Biochemist: This site, on a TonB C-terminal domain-containing protein from an Acidobacteriota bacterium, mixes strands whose backbones need hydrogen-bond partners with greasy side chains and charged loops. How can a 76-residue minibinder satisfy them all?

The target is: MGDSLFRFAELGEEPLPGELTAPVAVEKVDPAYPPDLIRNGVEGVVMLYAVIHSDGTVGDVRILRGIQDRLDQNARRALEQWRFHPARKNGAPVDLEAVVRIPFKARRLPF

The starting binder is: MKWKDYYLKKNEQIEIKLKPGRYLFEIESNGKIASASITIEEDINIVVEVDEDGKITPYFYQDDFYLSLYNKLYKK

Predicted complex (target, then binder):
Amino acid sequence: MGDSLFRFAELGEEPLPGELTAPVAVEKVDPAYPPDLIRNGVEGVVMLYAVIHSDGTVGDVRILRGIQDRLDQNARRALEQWRFHPARKNGAPVDLEAVVRIPFKARRLPF
Amino acid sequence: MKWKDYYLKKNEQIEIKLKPGRYLFEIESNGKIASASITIEEDINIVVEVDEDGKITPYFYQDDFYLSLYNKLYKK
């Protein structure tokens, strides 16, 4: 049929070598959203590649799919300032390649 | 081991809530299979999305952003 499958199973008592603990964002900077773009209803999702380093910093940020240059660069600048509890493998922090999606939703003026 | 399976068509998405735990995740599309063993330490939502080309991507949803562990679930 051409359907795609997502599946998961909870692991029991067996340890798996190389099992990864997921990173968790702990400090975030909101990307700037220029008022003229909000007023004009320019919105969407910026999709970025990044490396979440073992020290919790974010590097190697690249735009994979953007909305438009100003929002794309504002998303990149924000993500470069984020901090994570890093991914861990066998209890040790490791670098992790990630795809990050940052939504921009134009809000209506409060009236 | 009890699997929970979700079949998705192009342009479909689902949201799944997971409790902390140790999980084996697997995706399959167009004959390609990828998997990862991941420990999750907090309640999270996973948003699974299939794009118009049939590419399936699971994302962890946190605080108004989405994160995918690119090399662990989608590599190859």

Structural biologist: It begins by pairing its strands with the target's backbone, around target S4 to L11, L20 to A22 and V99 to R101. Every structure and effect on binding here is computed, a judgment from a predicted interface rather than a measurement. Each variant is made from the best binder so far, the incumbent, and compared with it.

Biochemist: Take Y7F, L67F and L69F. Binder Y7 touches target D3 and L5, while the leucines meet target P23, F84, L96 and A98.

Structural biologist: Predicted affinity falls. F7 keeps its partners, but the other new rings shift toward target L20 and A22, and binder E49 loses its salt bridge to target R101. The added bulk may unsettle the fit.

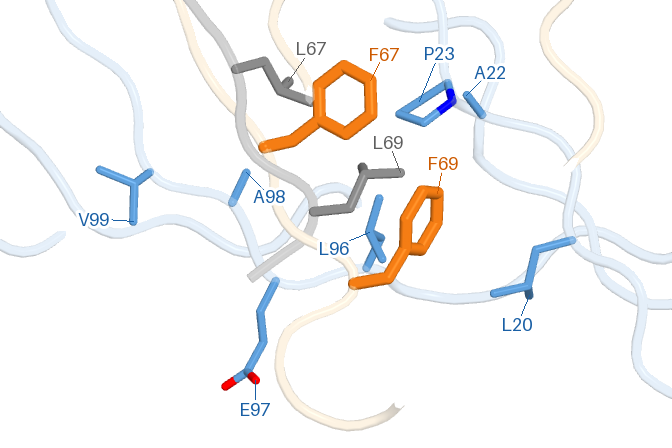
L67F and L69F near target L20, A22, P23 and L96, with old side chains gray, new ones orange and target residues blue. Only one of the repeated predictions is pictured each time, with dashes for its possible hydrogen bonds; the discussion ignores those that don't recur across predictions.

Biochemist: What about S37R and I56L? The serine lies against target E19 and pairs with target L20; the isoleucine touches target S4 and F6.

Structural biologist: Predicted affinity is essentially unchanged, so the incumbent stays. R37 reaches target L11, L16 and the P17 backbone, and L56 adds target L5. Extra contacts need not bring a net benefit.

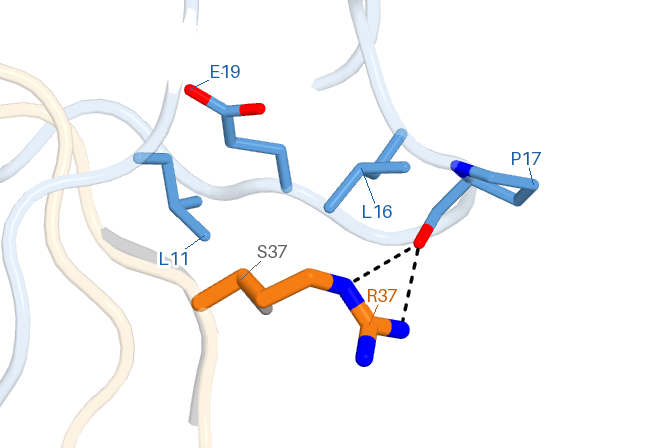
S37R beside target L11, L16, P17 and E19.

Biochemist: And K4R, L18Y and F60S? Binder K4 and L18 both contact target F8, and F60 rests on target A22.

Structural biologist: The modelled interface deteriorates drastically. No reliable binding arrangement emerges, so there are no new contacts to interpret. Crowding near target F8 or removing the binder's F60 ring could be responsible.

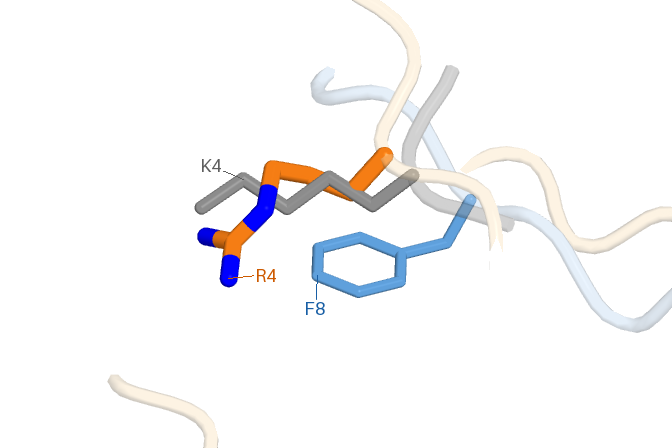
K4R beside target F8.

Biochemist: Next come Y6P, Y23F and E41K. Both tyrosines touch target F8, Y6 pairs with the backbone of target F6, and E41 forms a salt bridge with target R88.

Structural biologist: Predicted affinity drops, and all those interactions disappear. Proline has no amide hydrogen for strand pairing, and lysine cannot complement arginine, so either could contribute.

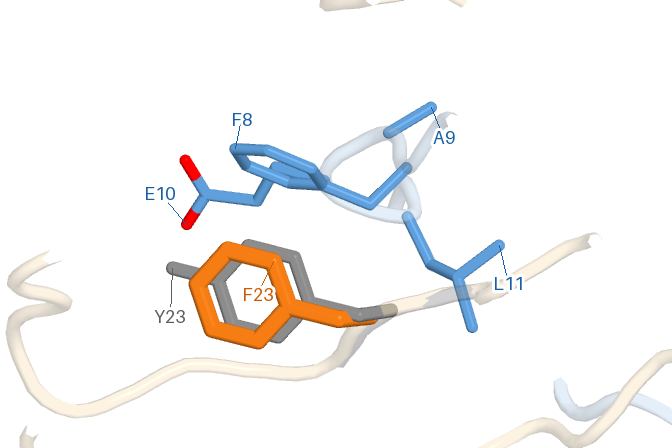
Y23F near target F8, A9, E10 and L11.

Biochemist: How do K2I, E28Q and Y59W fare? K2 grazes target F8 to E10, E28 pairs with target L5, and Y59 leans on target R101.

Structural biologist: The modelled interface improves, making this the incumbent. Q28 keeps its backbone bond and now also nestles against target L5, W59 spans target V99 and R101, and I2 stays peripheral. The larger ring plausibly covers more surface, though no mutation is tested alone.

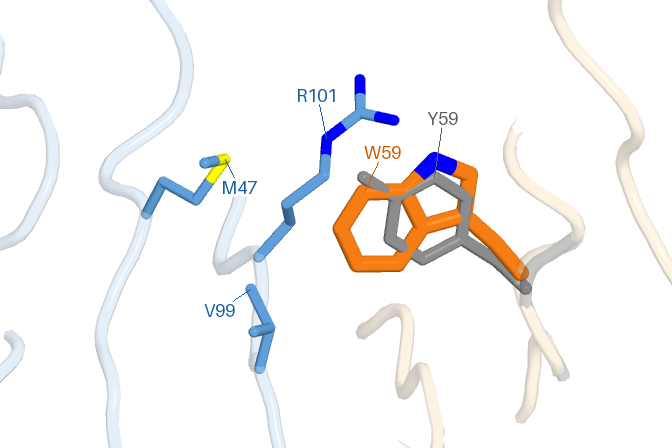
Y59W near target M47, V99 and R101.

Biochemist: Consider I38M, E49M and Y70F. I38 skims target E19, L20 and A22, E49 makes a salt bridge to target R101, and Y70 currently has no stable partner.

Structural biologist: Predicted affinity falls sharply. M38 settles against target A22, but neither M49 nor F70 holds a contact. Giving up the charge pair is a likely cost.

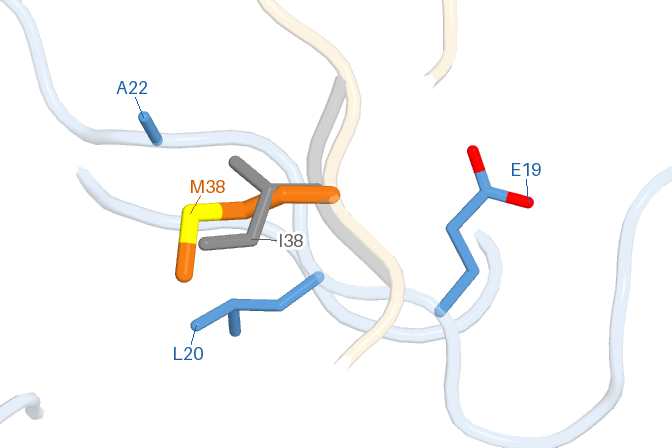
I38M beside target E19, L20 and A22.

Biochemist: What of Y70P and K72Y, in the binder's helix? Y70 is still unengaged, and K72 only brushes target L20.

Structural biologist: Predicted affinity rises, and both are carried forward. P70 sits against target A98 and V99, while Y72 covers target L20 and hydrogen-bonds to the backbone of target G18. Together they seem to anchor a loosely attached end.

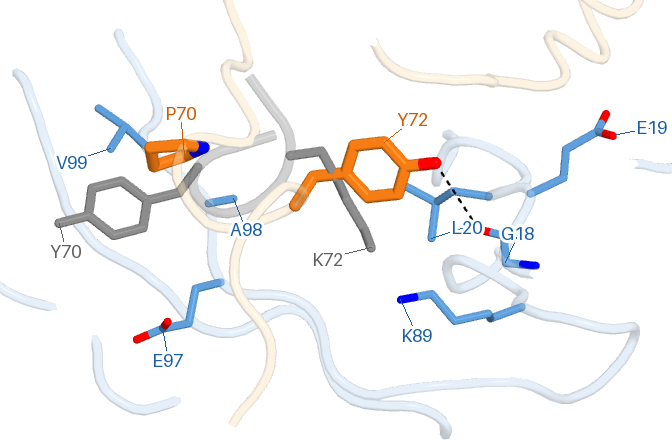
Y70P and K72Y near target G18, L20, A98 and V99.

Biochemist: Then I56L and Y72H? I56 now touches target S4 and L5, and Y72 has those contacts with target G18 and L20.

Structural biologist: The modelled interface deteriorates. L56 adds target F6, but H72 merely grazes target K89, and binder S29 and G54 lose hydrogen bonds to target S4. Since I56L appeared earlier in a neutral variant, the missing tyrosine is the likelier cause.

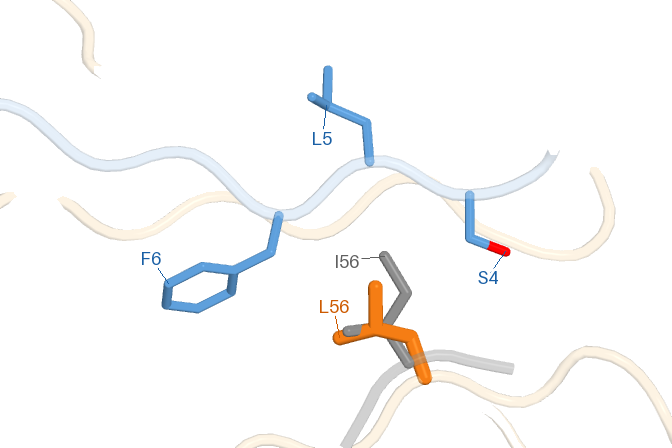
I56L beside target S4, L5 and F6.

Biochemist: How about K4E, E42Q and Y66F? The original residues meet target F8, V24 and R101, respectively.

Structural biologist: Predicted affinity declines. All keep their partners, so the direct contacts don't explain it. Elsewhere, binder D63 releases target K28 and binder D64 approaches the like-charged target D30, which may matter.

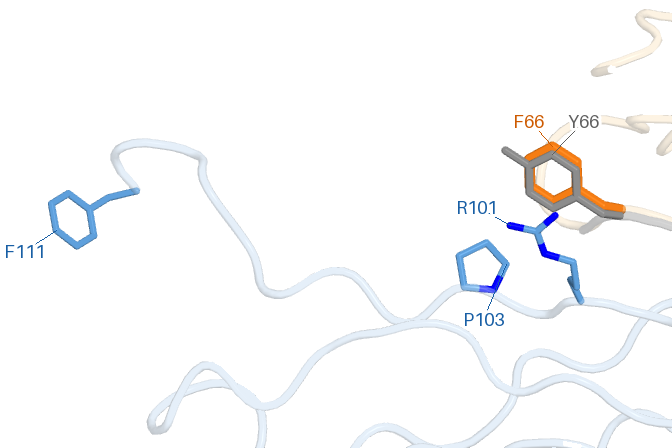
Y66F near target R101, P103 and F111.

Biochemist: And L67V with N71H? L67 lightly touches target P23, I52 and A98 to V100; N71 hydrogen-bonds to target E97.

Structural biologist: There is a large fall in predicted affinity. V67 no longer reaches target P23 or I52, H71 has no lasting contact, and binder D63 again leaves target K28. Both shorter reach and the lost hydrogen bonds could loosen this region.

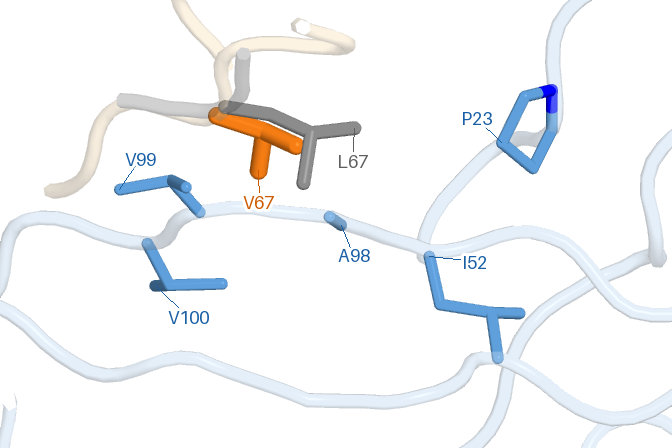
L67V near target P23, I52, A98 and V100.

Biochemist: What happens with R22K and Q62M? R22 touches target L11, bonds to the backbone of target G12 and E14, and pairs its charge with target E19. Q62 skims target V24, A25 and K28.

Structural biologist: The modelled interface deteriorates. K22 keeps the salt bridge but trades those loop bonds for the backbone of target E13, while M62 stays marginal. Charge alone may not replace arginine's branched array of hydrogen-bond donors.

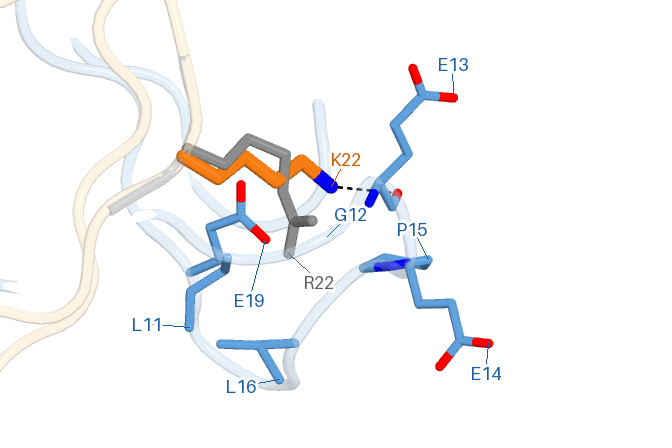
R22K beside target L11 to L16 and E19.

Biochemist: Now R22M, S37R and Y66I. R22 holds that same loop, S37 meets target E19 and L20, and Y66 pairs with target R101.

Structural biologist: Predicted affinity falls steeply. M22 keeps its backbone pairing but loses the salt bridge and the bonds to target G12 and E14. R37 reaches target L11, L16 and P17, and I66 switches its backbone bond to target V99. I suspect the lost polar network, perhaps compounded by altered strand pairing.

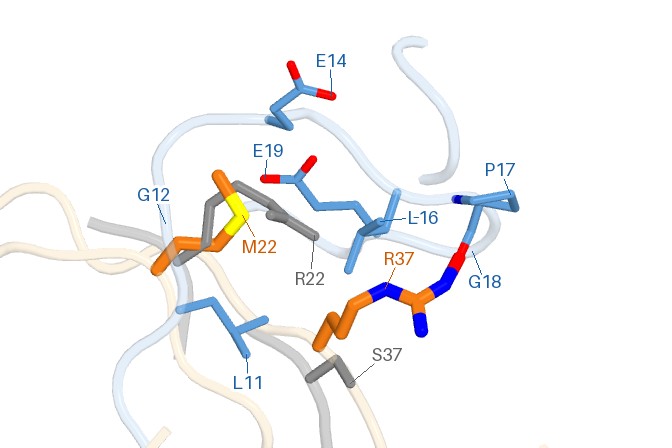
R22M and S37R near target L11, E14, L16, P17 and E19.

Biochemist: What about I16V, L18I and F65I? Binder I16 touches target F6 and F8, L18 touches target F8, and F65 lies among target A25, K28, W82 and F84.

Structural biologist: The modelled interface deteriorates badly. I18 keeps its contact, but V16 loses target F6, and I65 loses target A25 and F84. Smaller side chains probably underfill these aromatic patches.

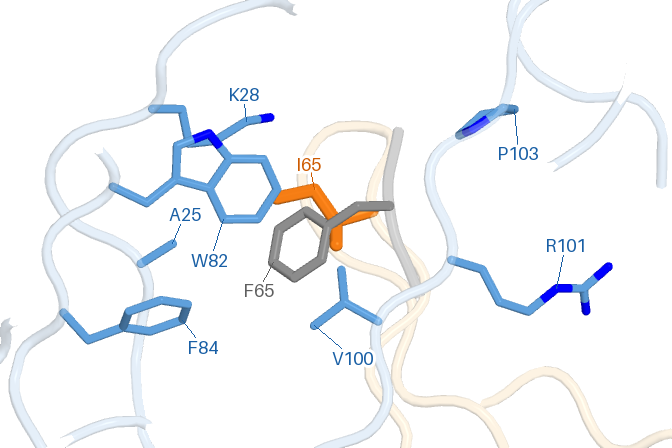
F65I among target A25, K28, W82 and F84.

Biochemist: And Q62E, S68D and N71L? Q62 has only glancing contacts, S68 pairs with target V99, and N71 bonds to target E97.

Structural biologist: Predicted affinity drops a long way. E62 only grazes target K28, D68 gains contacts at target A98 and V99, and L71 disengages. Placing a carboxylate against nonpolar residues may be costly, as may losing the asparagine's hydrogen bond.

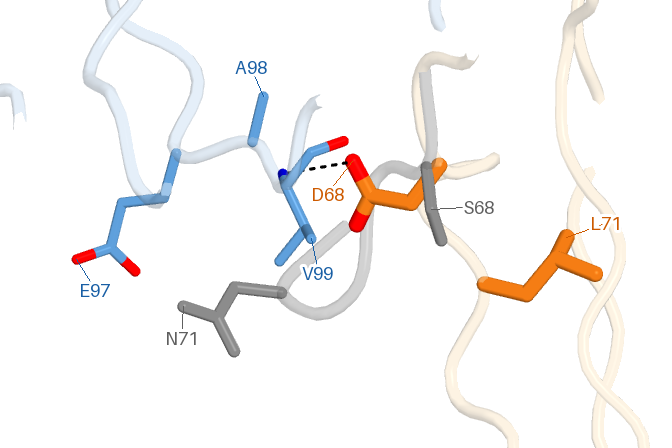
S68D and N71L beside target E97, A98 and V99.

Biochemist: Next are I27L, F65Y and S68M. I27 brushes target L5 and F6, F65 occupies the patch around target W82, and S68 pairs with target V99.

Structural biologist: Predicted affinity rises, giving a new incumbent. L27 rests on target F6. Y65 gives up target F84 but hydrogen-bonds to the backbone of target A25, and M68 adds side-chain contact to its pairing with target V99. Better nonpolar coverage and the added hydroxyl may share the credit.

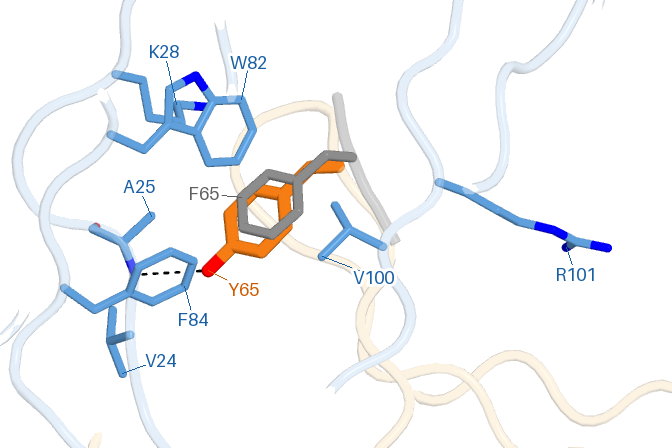
F65Y among target A25, K28, W82 and F84.

Biochemist: How do L24M, L69M and N71D compare? L24 meets target A9 and L11, L69 touches target P23 and L96, and N71 bonds to target E97.

Structural biologist: The modelled interface deteriorates greatly. M24 preserves its contacts, M69 loses target P23, and D71 puts a negative charge beside target E97. Exchanging a hydrogen bond for repulsion is a plausible penalty.

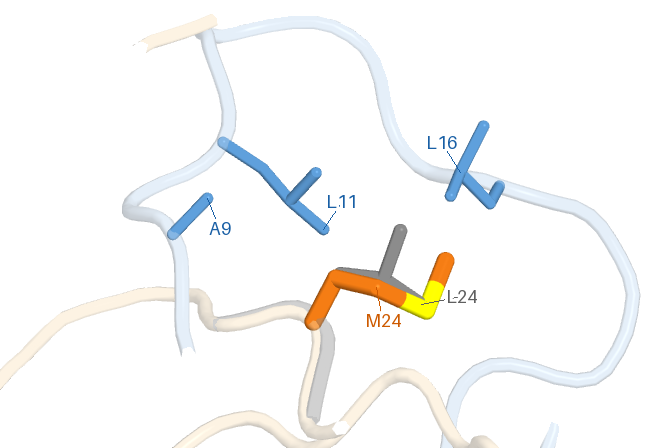
L24M near target A9, L11 and L16.

Biochemist: Consider R22Q, F25L and Y66K. R22 grips the target's acidic loop, F25 contacts target F6 and F8, and Y66 lies along target R101.

Structural biologist: Predicted affinity plunges. Q22 retains only target L11, L25 loses target F8, and K66 brings positive charge next to target R101. Binder E41 also loses its salt bridge to target R88, so several costs probably add up.

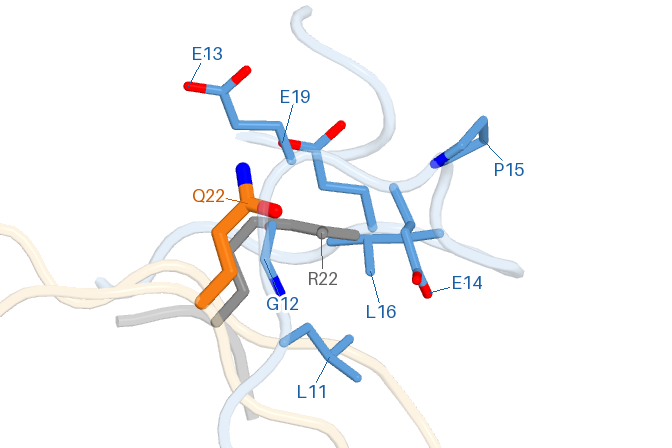
R22Q beside target L11 to L16 and E19.

Biochemist: What of D5I, L24M and V50L? D5 touches target L5 and forms a salt bridge with target R7, L24 meets target A9 and L11, and V50 touches target S4.

Structural biologist: The modelled interface deteriorates severely. M24 and L50 keep their partners, while I5 loses target L5 and the salt bridge. That charge pair may matter, but both variants containing L24M fare poorly, so methionine remains a suspect.

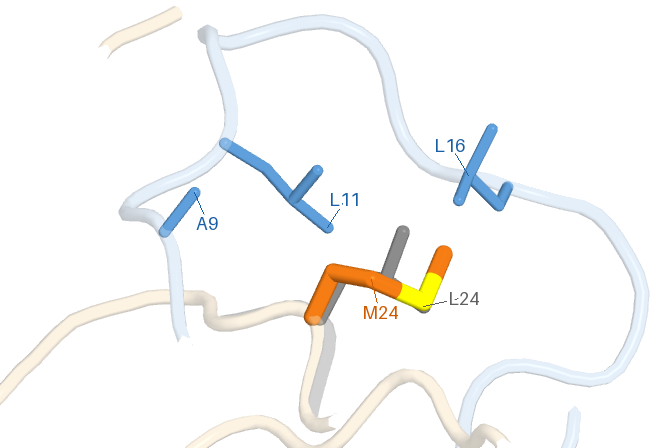
L24M beside target A9, L11 and L16.

Biochemist: And N30G, P70L and N71P? N30 has no persistent contact, P70 touches target A98 and V99, and N71 bonds to target E97.

Structural biologist: Predicted affinity falls. G30 stays unengaged, L70 keeps only target V99, and P71 touches target L96 and E97 without the hydrogen bond. Binder Y72 also loses a bond to the backbone of target L20, suggesting that moving the proline shifts the helix.

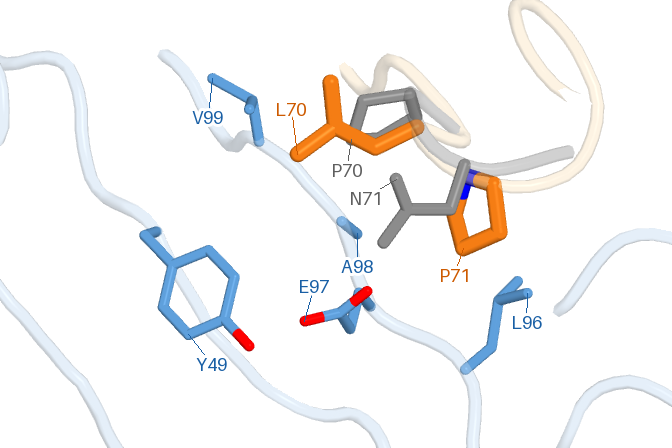
P70L and N71P near target L96, E97, A98 and V99.

Biochemist: Which design comes out best overall?

Structural biologist: The one carrying K2I, I27L, E28Q, Y59W, F65Y, S68M, Y70P and K72Y. Its modelled interface is far better than the starting one and is predicted with confidence.

Its sequence is: MIWKDYYLKKNEQIEIKLKPGRYLFELQSNGKIASASITIEEDINIVVEVDEDGKITPWFYQDDYYLMLPNYLYKK

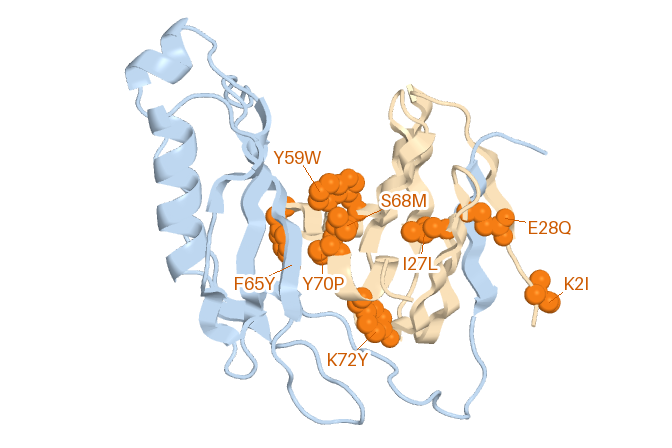
The final complex, with the target pale blue, the binder pale orange and side chains that differ from the start as orange spheres.

Biochemist: So what does this target want from a binder?

Structural biologist: The predictions favor backbone pairing reinforced by well-fitted side chains, although grouped mutations make each preference an inference. Binder Y6, I16, L18, F25 and L27 supply nonpolar cover for target F6 and F8. Large aromatics suit binder position 59 near target V99 and R101, and positions 65 and 72, where tyrosines also bond to the target's backbone. Leucines at binder 67 and 69, methionine at 68 and proline at 70 fit the surface around target P23 and L96 to V99.

Among polar residues, they favor arginine at binder 22 for the acidic loop, acids at 5 and 49 facing target R7 and R101, and asparagine at 71 facing target E97. They argue against proline within a paired strand, smaller side chains at the aromatic patches, and like charges beside target E97 or R101.